# Fitting a nanobody to a flavoprotein's loops and helices

How does a binder hold a surface where nonpolar proline rings lie beside charged side chains and exposed backbone? It must cover the greasy parts while finding partners for the polar groups it takes away from water. That is the problem at this site on our target, a flavoprotein from Actinomycetes. Every structure and outcome here is computed, and none has been tested at the bench.

The target sequence: MSARAEIPPFTPRRLLLVVTGAIQAAHAPYWVTWLRGAYPDLEVRSVLTRSALRFTTEQAMSALTGHEAHLDEWPAGAPPRALHVDLAEWADAIIVHPASAHYVARAALGLADTPSLLVLHASSAPIAIAPSLPPGLEDNPVYRANLDLLARRPNVVVSATRQARSATTGRSDARGAAPLTTALRDVEELLRKLSEFSGKAAG

The starting binder, a nanobody: QVQLQESGGGLVQPGGSLRLSCAASGDISSIYAMGWYRQSPGKQRELVATITSSGSTYHVYSVKGRFTISRENAKNAWYLQMNSLKPEDTGVYYCHARLKKFLGSWGQGTQVTVSS

A model of the two together, with the target as the first chain:
Amino acid sequence: MSARAEIPPFTPRRLLLVVTGAIQAAHAPYWVTWLRGAYPDLEVRSVLTRSALRFTTEQAMSALTGHEAHLDEWPAGAPPRALHVDLAEWADAIIVHPASAHYVARAALGLADTPSLLVLHASSAPIAIAPSLPPGLEDNPVYRANLDLLARRPNVVVSATRQARSATTGRSDARGAAPLTTALRDVEELLRKLSEFSGKAAG
Amino acid sequence: QVQLQESGGGLVQPGGSLRLSCAASGDISSIYAMGWYRQSPGKQRELVATITSSGSTYHVYSVKGRFTISRENAKNAWYLQMNSLKPEDTGVYYCHARLKKFLGSWGQGTQVTVSS
């Protein structure tokens, strides 16, 4: 894993980090530690998909963020307050890192069968999605169409992928998620665009 | 609601210095971050530097070491000290207050021209 030494500007106070099932989920605890060192004002909360648990744990993410990590599933009972409402009201920015191809497809098609997907659909916060792709998927026309659907939303950006080593084949033909710092820059650019769209000229 | 007023722009030779000021009025307590942006002719506004309510500062690579964002709470003012100015720093500089719910307030801008 490689991260730039430079700390980019990042002004959100409350970041929701959604970790999905790709090998780079193993890096999520490192990124949380890095974020908290780089941005002393930043609060981070995390949501882990079931598949992300193959690569990291709720316990590690809870300890490092200082907030309880959430499993990206509806609770079995009837909780007094809906998780997705709480997270949507709380978050000033949302980053999905890594975003599996499966998660990208569900987000693009408007599925809301998990709390994090519903947060993504309901939120007006800036959202950066950092895909981590197996070999060959980047050029798949269905995947490309899913990216186009996501890009229709003014508060959503798909961060550029990077060349990566395939964990399955050992070849450098996979596309890994961008370093988290790329997603941070993308969020800040979205904030600029959103403020220009909704803002008014100073008097 | 927040109103912002920039000042301190002007014409300066390469290598020179300027200090931009951003005075804020209105609901100052709603500002959780202030940023300076610049816009060259024909280009989009680009971020230059930010400062948070706790005083943490961040500068983009192209100005790091040359520009310094700061604030003076007693005057509700923010500053951009610009040293070692280059012709590519020419543009209109705006301050931007970051407010909740992704809202913001922009100043009207101040012209900085770096030319011999």
């Amino acid at each position: 894993m490689s991260a730039r030494a430079e700390i980019p500007p990042f002004t959100p106070r409350r970041l929701l980090l959604v970790v999905t099932g790709a090998i780079q989920a193993a890096h999520a605890p490192y990124w949380v530690t890095w974020l908290r060192g780089a941005y002393p004002d930043l609060e981070v909360r995390s949501v882990l998909t079931r598949s992300a648990l193959r690569f990291t744990t709720e316990q590690a993410m809870s300890a490092l963020t200082g907030h309880e990590a959430h499993l990206d599933e509806w609770p079995a009972g009837a909780p007094p307050r809906a998780l997705h409402v709480d997270l949507a009201e709380w978050a000033d920015a949302i980053i999905v890192h890594p975003a599996s191809a499966h998660y990208v497809a569900r987000a693009a098609l408007g599925l809301a069968d998990t709390p994090s997907l519903l947060v993504l659909h309901a939120s007006s916060a800036p959202i950066a999605i950092a895909p981590s792709l197996p070999p060959g998927l980047e050029d798949n026309p269905v995947y490309r169409a899913n990216l186009d659907l996501l890009a229709r939303r003014p508060n959503v950006v798909v961060s550029a992928t990077r060349q990566a080593r395939s964990a399955t084949t050992g070849r450098s033909d996979a596309r890994g998620a961008a370093p988290l710092t790329t997603a941070l820059r993308d969020v800040e650019e979205l904030l600029r665009k959103l403020s220009e769209f909704s803002g008014k000229a100073a008097g | 609601q927040v109103q912002l007023q920039e000042s301190g722009g002007g014409l300066v030779q390469p290598g020179g210095s300027l200090r931009l000021s951003c005075a804020a009025s209105g609901d100052i307590s709603s500002i959780y971050a202030m940023g300076w942006y610049r816009q060259s002719p024909g280009k989009q506004r680009e971020l230059v530097a930010t400062i948070t309510s706790s005083g943490s500062t961040y500068h983009v690579y192209s100005v790091k070491g040359r520009f310094t964002i700061s604030r003076e709470n007693a005057k509700n003012a923010w500053y951009l000290q610009m040293n070692s100015l280059k012709p590519e720093d020419t543009g209109v500089y705006y301050c931007h207050a970051r407010l909740k719910k992704f809202l913001g307030s922009w100043g009207q801008g101040t012209q900085v021209t770096v030319s011999s």

Numbering runs sequentially along each chain, without an antibody scheme. Each step mutates the working design, meaning the best binder so far, and is judged against it.

## 1. S56F, Y58R and R98Y

In the binder's CDR2 loop, S56 grazes target P40 and D41, while Y58 lies against I7, P9 and Y39 and hydrogen-bonds to the A38 backbone. In CDR3, R98 hydrogen-bonds to target T11, forms a salt bridge with E188 and touches L191. How do S56F, Y58R and R98Y together affect the predicted favourability of binding?

It goes down sharply, and no reliable bound arrangement emerges. Losing the salt bridge may matter, but the three effects cannot be separated here.

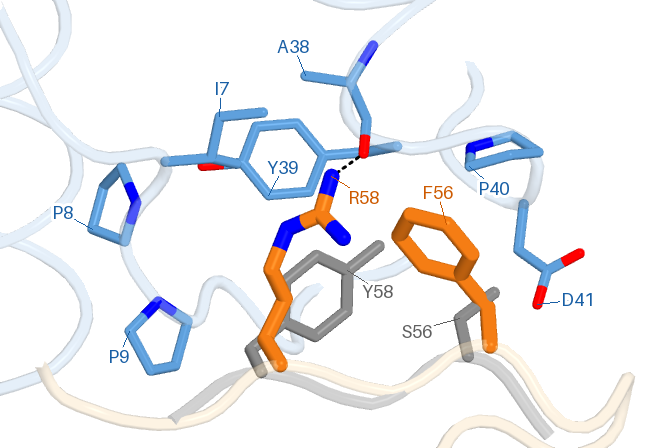
Y58R and S56F near target I7, P9, A38 and D41, with old side chains gray, new ones orange and target residues blue. In every panel, a dashed line is a polar contact in that particular model; the text follows the consensus of the predictions, so the two can differ.

## 2. Y58F

Binder Y58 offers a ring to target I7, P9 and Y39, and a hydrogen bond to A38. Does Y58F, which removes only the hydroxyl, improve predicted binding?

No, it makes it far worse, leaving the binder's placement uncertain. The bond to the target's backbone probably serves as an anchor.

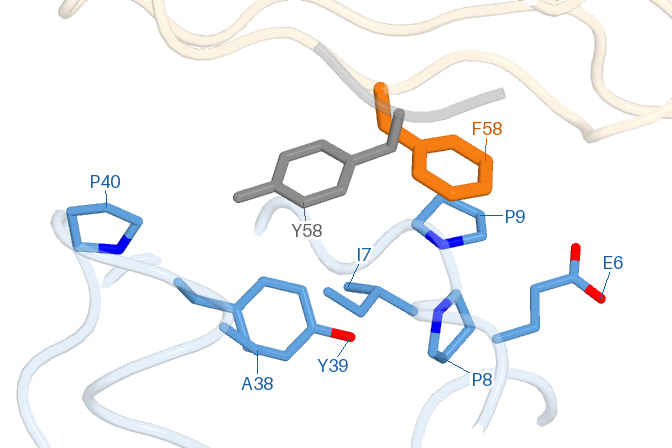
Y58F beside target I7, P9, A38 and Y39.

## 3. Y58E

Suppose that same tyrosine, between target P9 and A38, becomes glutamate. Is Y58E expected to bind worse?

Yes, far worse, with no dependable pose. A carboxylate normally cannot donate a hydrogen bond to a backbone carbonyl, and its charge probably suits the nonpolar neighbours poorly.

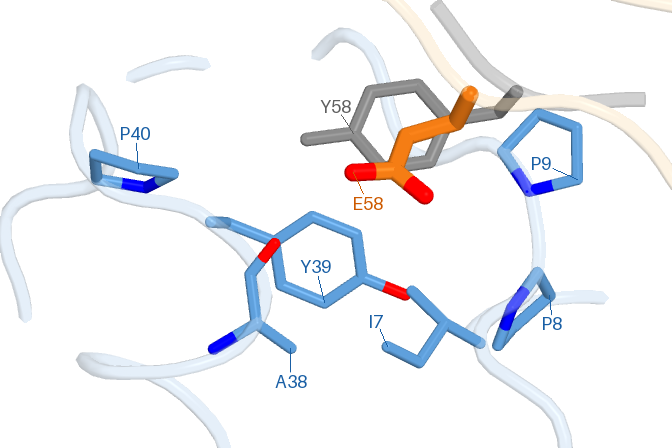
Y58E beside target I7, P9, A38 and Y39.

## 4. L103F

L103, in CDR3, only brushes target S198. Is L103F predicted to strengthen or weaken binding?

It is predicted to weaken it greatly, and the complex becomes ill-defined. So faint a contact does not explain the loss; perhaps the ring disturbs the loop's shape.

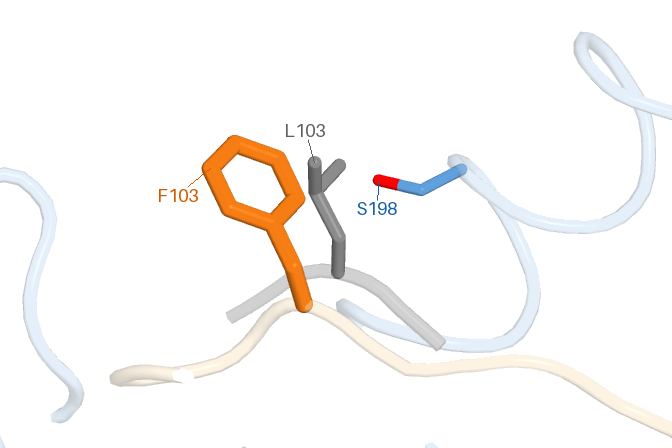
L103F near target S198.

## 5. Y58R

Return to binder Y58, which touches target I7, P9 and Y39 and bonds to A38. How does Y58R alone alter the modelled interaction?

It enhances it, and Y58R enters the working design. Arginine lies along target I7, P8 and P9 and keeps the A38 backbone bond. A long side chain ending in a donor can apparently do both jobs, which suggests that the loss in step 1 involves the other mutations.

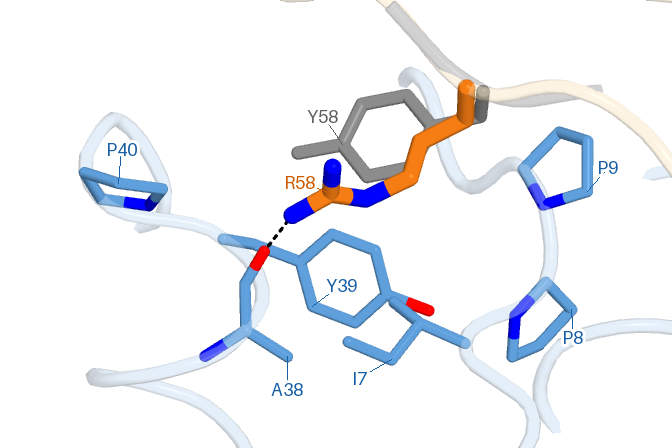
Y58R beside target I7, P8, P9 and A38.

## 6. F102L

F102, in CDR3, rests against target D92, S124, A125, P126 and L191. What's the verdict on F102L?

Unfavourable, with weaker predicted binding. Leucine keeps target S124, A125 and P126 but trades D92 and L191 for L194. Binder K101 gains bonds to the backbone of target A88 and A91, and binder Y32 reaches target T11. These mixed changes offer no clear explanation.

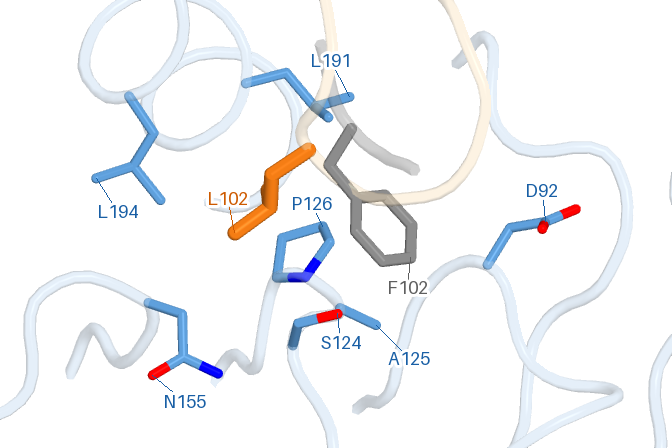
F102L among target D92, S124, P126, L191 and L194.

## 7. T50W

T50, in CDR2, sits against target P9 and T11. What does T50W do to the computed favourability of binding?

It falls steeply. Tryptophan touches the same residues, but binder A33 loses target T11, and binder R58 loses target I7 and P9. The bulky ring seems to prise its neighbours away.

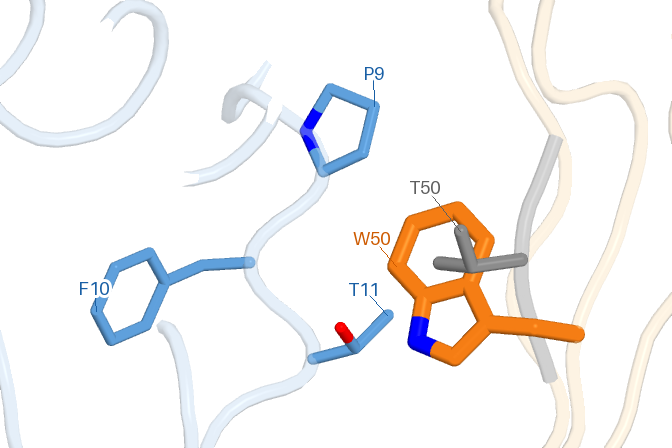
T50W beside target P9, F10 and T11.

## 8. Y32G, T50A and S56D

Y32, in CDR1, leans on target R13. Binder T50 meets target P9 and T11, and binder S56 skims target D41. Do Y32G, T50A and S56D improve predicted binding?

No, they make it much worse, with no trustworthy placement. Two side chains shrink and an acid appears near target D41; any of these could contribute.

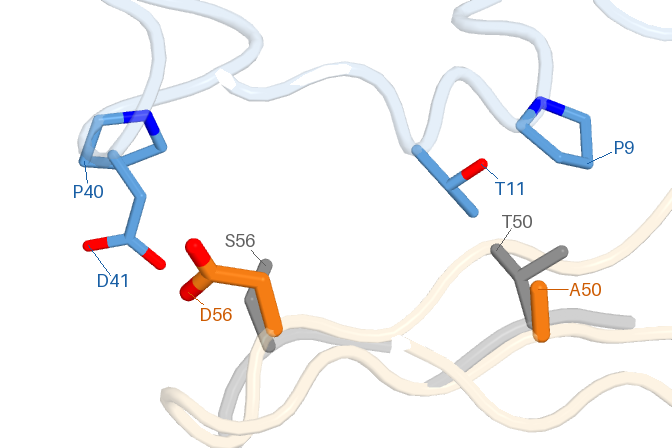
T50A and S56D, overlaid on the working design's pose, near target P9, T11 and D41.

## 9. S56N, R58Y and K100G

Binder S56 hardly reaches target D41, binder R58 lines target I7 to P9 and bonds to A38, and K100 in CDR3 has no lasting target contact. Is a variant with S56N, R58Y and K100G expected to bind worse?

No, better, and all three are carried forward. N56 meets target P40 and hydrogen-bonds to D41, while Y58 resumes its original contacts and G100 makes no steady ones. Elsewhere, binder K101 gains a bond to the target's E89 backbone, though binder Y61 loses one to E6.

Asparagine's longer reach may help, and glycine may let CDR3 settle differently, but neither is tested alone.

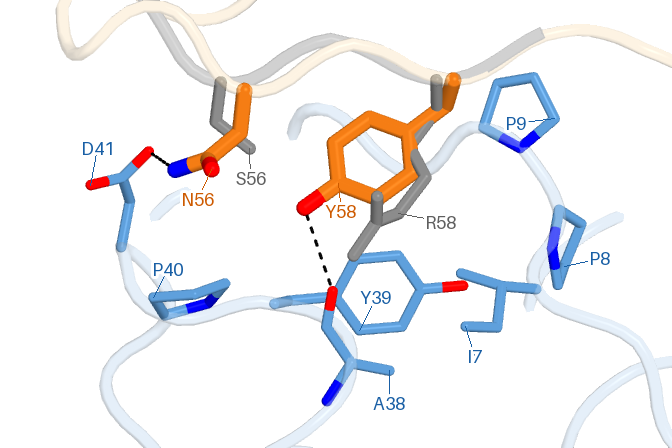
R58Y and S56N near target P9, A38, P40 and D41.

## 10. N56K

Binder N56 now touches target P40 and bonds to D41. Is N56K predicted to strengthen or weaken binding?

The prediction is weaker binding. Lysine gives up both contacts and merely grazes target A38. Its charge complements the aspartate, but it is probably too long to use the amide's position.

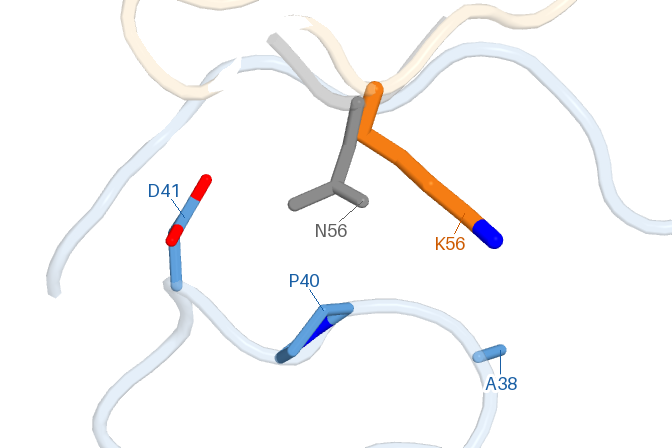
N56K near target A38, P40 and D41.

## 11. Y32H, T50M and G104N

Binder Y32 covers target R13, binder T50 adjoins target P9 and T11, and G104 in CDR3 has no regular target partner. How do Y32H, T50M and G104N alter the modelled interaction?

They greatly diminish it, and no clear pose remains. Crowding at position 50 would echo step 7, although either other mutation could be responsible.

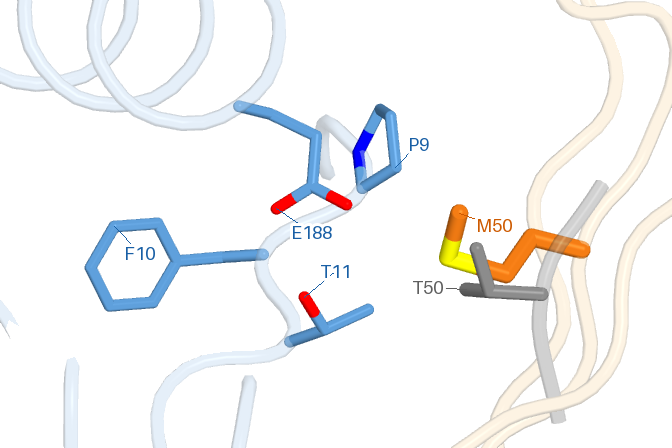
T50M near target P9, F10, T11 and E188.

## 12. Y58F

The restored Y58 again touches target I7, P9 and Y39 and bonds to A38. With binder N56 now alongside, what's the verdict on Y58F?

Strongly unfavourable for predicted binding, with the binder's position unresolved. The added contacts nearby apparently cannot replace the hydroxyl's bond.

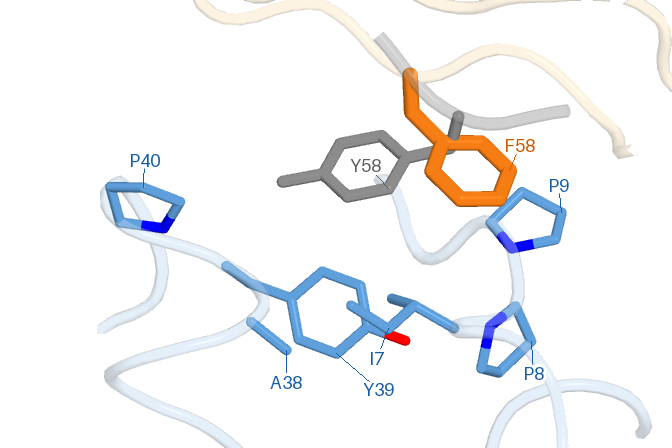
Y58F beside target I7, P9, A38 and P40.

## 13. N56E, Y58L and G104A

Binder N56 and Y58 bond to target D41 and A38 respectively, while binder G104 has no steady contact. How do N56E, Y58L and G104A affect the predicted favourability of binding?

It drops a long way, and no convincing complex forms. Leucine lacks a side-chain donor and glutamate may repel target D41, but the blame cannot be apportioned.

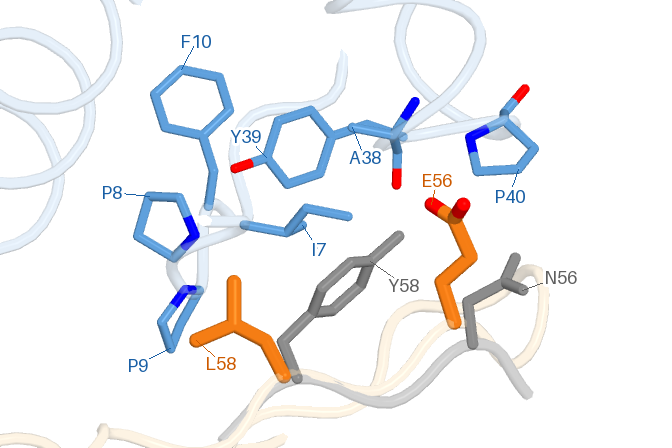
Y58L and N56E, overlaid on the working design's pose, near target P9, A38 and P40.

## 14. Y32L

Binder Y32 rests against target R13. Does Y32L, a change to an aliphatic side chain, improve predicted binding?

No, it makes it far worse, and new contacts cannot be reliably assigned. An aromatic face can attract arginine's flat, positive tip, an interaction that leucine probably cannot replace.

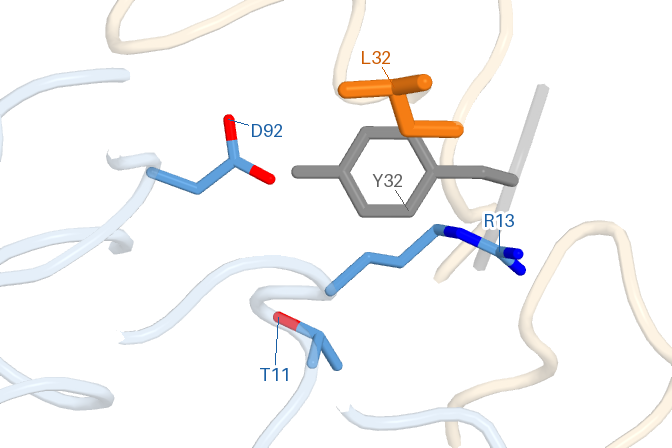
Y32L near target T11, R13 and D92.

## 15. T52R

T52, in CDR2, hydrogen-bonds to target D41. Is T52R expected to bind worse?

Yes, worse. Arginine forms a salt bridge with target D41, touches Y39 and bonds to the backbone of F10 and P12. However, binder S54 and N56 lose their existing bonds to that aspartate, while binder S53 and the S54 backbone take over. The original network of small polar groups may simply fit better.

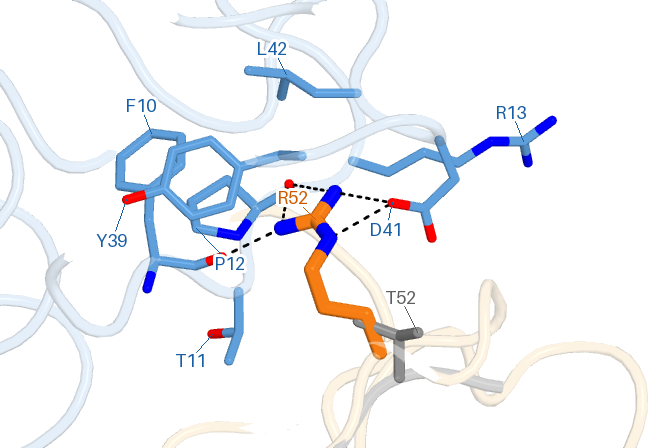
T52R among target F10, P12, Y39 and D41.

## 16. Y32D

Now consider an acid in place of binder Y32, next to the target's positive R13. Is Y32D predicted to strengthen or weaken binding?

It is predicted to weaken it severely, leaving no settled pose. Together with Y32L, this suggests that tyrosine's broad ring supplies something neither greasiness nor opposite charge can.

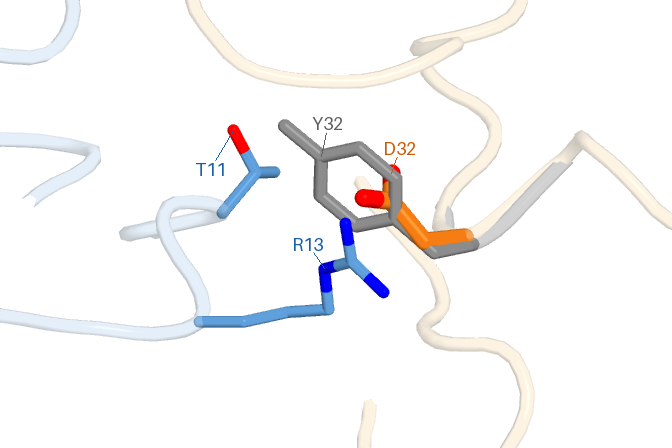
Y32D, overlaid on the working design's pose, near target T11 and R13.

## 17. F102V

In the working design, F102 touches target S124, A125 and P126. How does F102V alter the modelled interaction?

It enhances it, and F102V is kept. Valine leaves those residues and meets target L194, on a helix. Its compact, branched shape may suit the loop, but leucine also reaches L194 and fares worse in an earlier background, so contacts alone do not explain the gain.

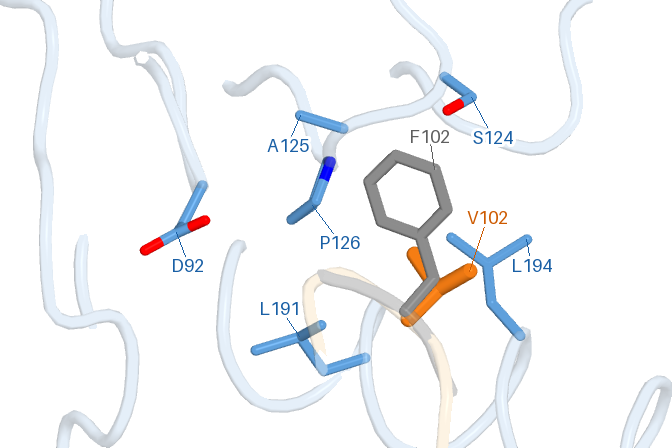
F102V among target S124, A125, P126 and L194.

## 18. Y58F

Binder Y58 still lies against target I7, P9 and Y39 and bonds to A38. With V102 in the binder, what's the verdict on Y58F?

Unfavourable, with far weaker predicted binding. Phenylalanine retains target I7 and P9 but loses Y39 and the A38 bond, while binder T50 and V60 slip off target P9. The hydroxyl seems to keep the surrounding patch aligned.

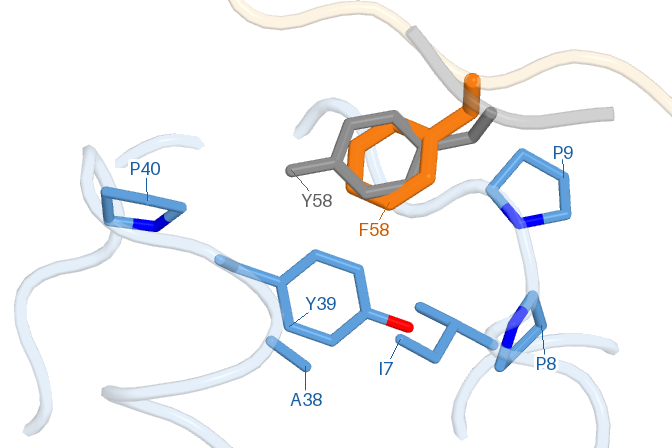
Y58F beside target I7, P9, A38 and Y39.

## What this target wants

The best design comes from step 17. It differs from the start by S56N, K100G and F102V, has a confidently modelled interface, and is predicted to bind far better.

Its sequence: QVQLQESGGGLVQPGGSLRLSCAASGDISSIYAMGWYRQSPGKQRELVATITSSGNTYHVYSVKGRFTISRENAKNAWYLQMNSLKPEDTGVYYCHARLGKVLGSWGQGTQVTVSS

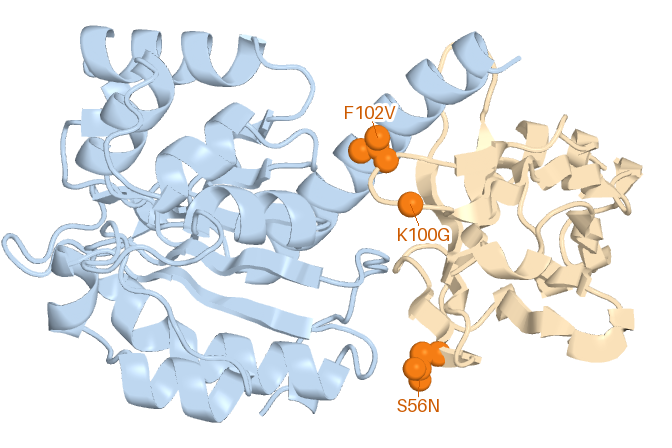
The whole final complex, with the target pale blue, the binder pale orange and side chains that differ from the start as orange spheres.

The predictions favour a side chain at binder position 58 that both covers target I7 and P9 and donates a hydrogen bond to the A38 backbone, as tyrosine and arginine do. They favour tyrosine at 32 against target R13, a modest threonine at 50, and the compact polar trio of T52, S54 and N56 around target D41. At 102, valine beside target L194 does best.

In the model, binder R98 ties target T11 to E188, and binder K101 bonds to the backbone of target A88, E89 and A91. Framework residues Y37, Q44, R45 and W106 hold the target helix around R192 and E196. None of these binder residues is varied alone, so their importance is inferred from contacts.

The predictions argue against removing the donor at 58, replacing the ring at 32, adding bulk at 50 or 103, or placing long cations at 52 or 56 merely because an acid lies nearby.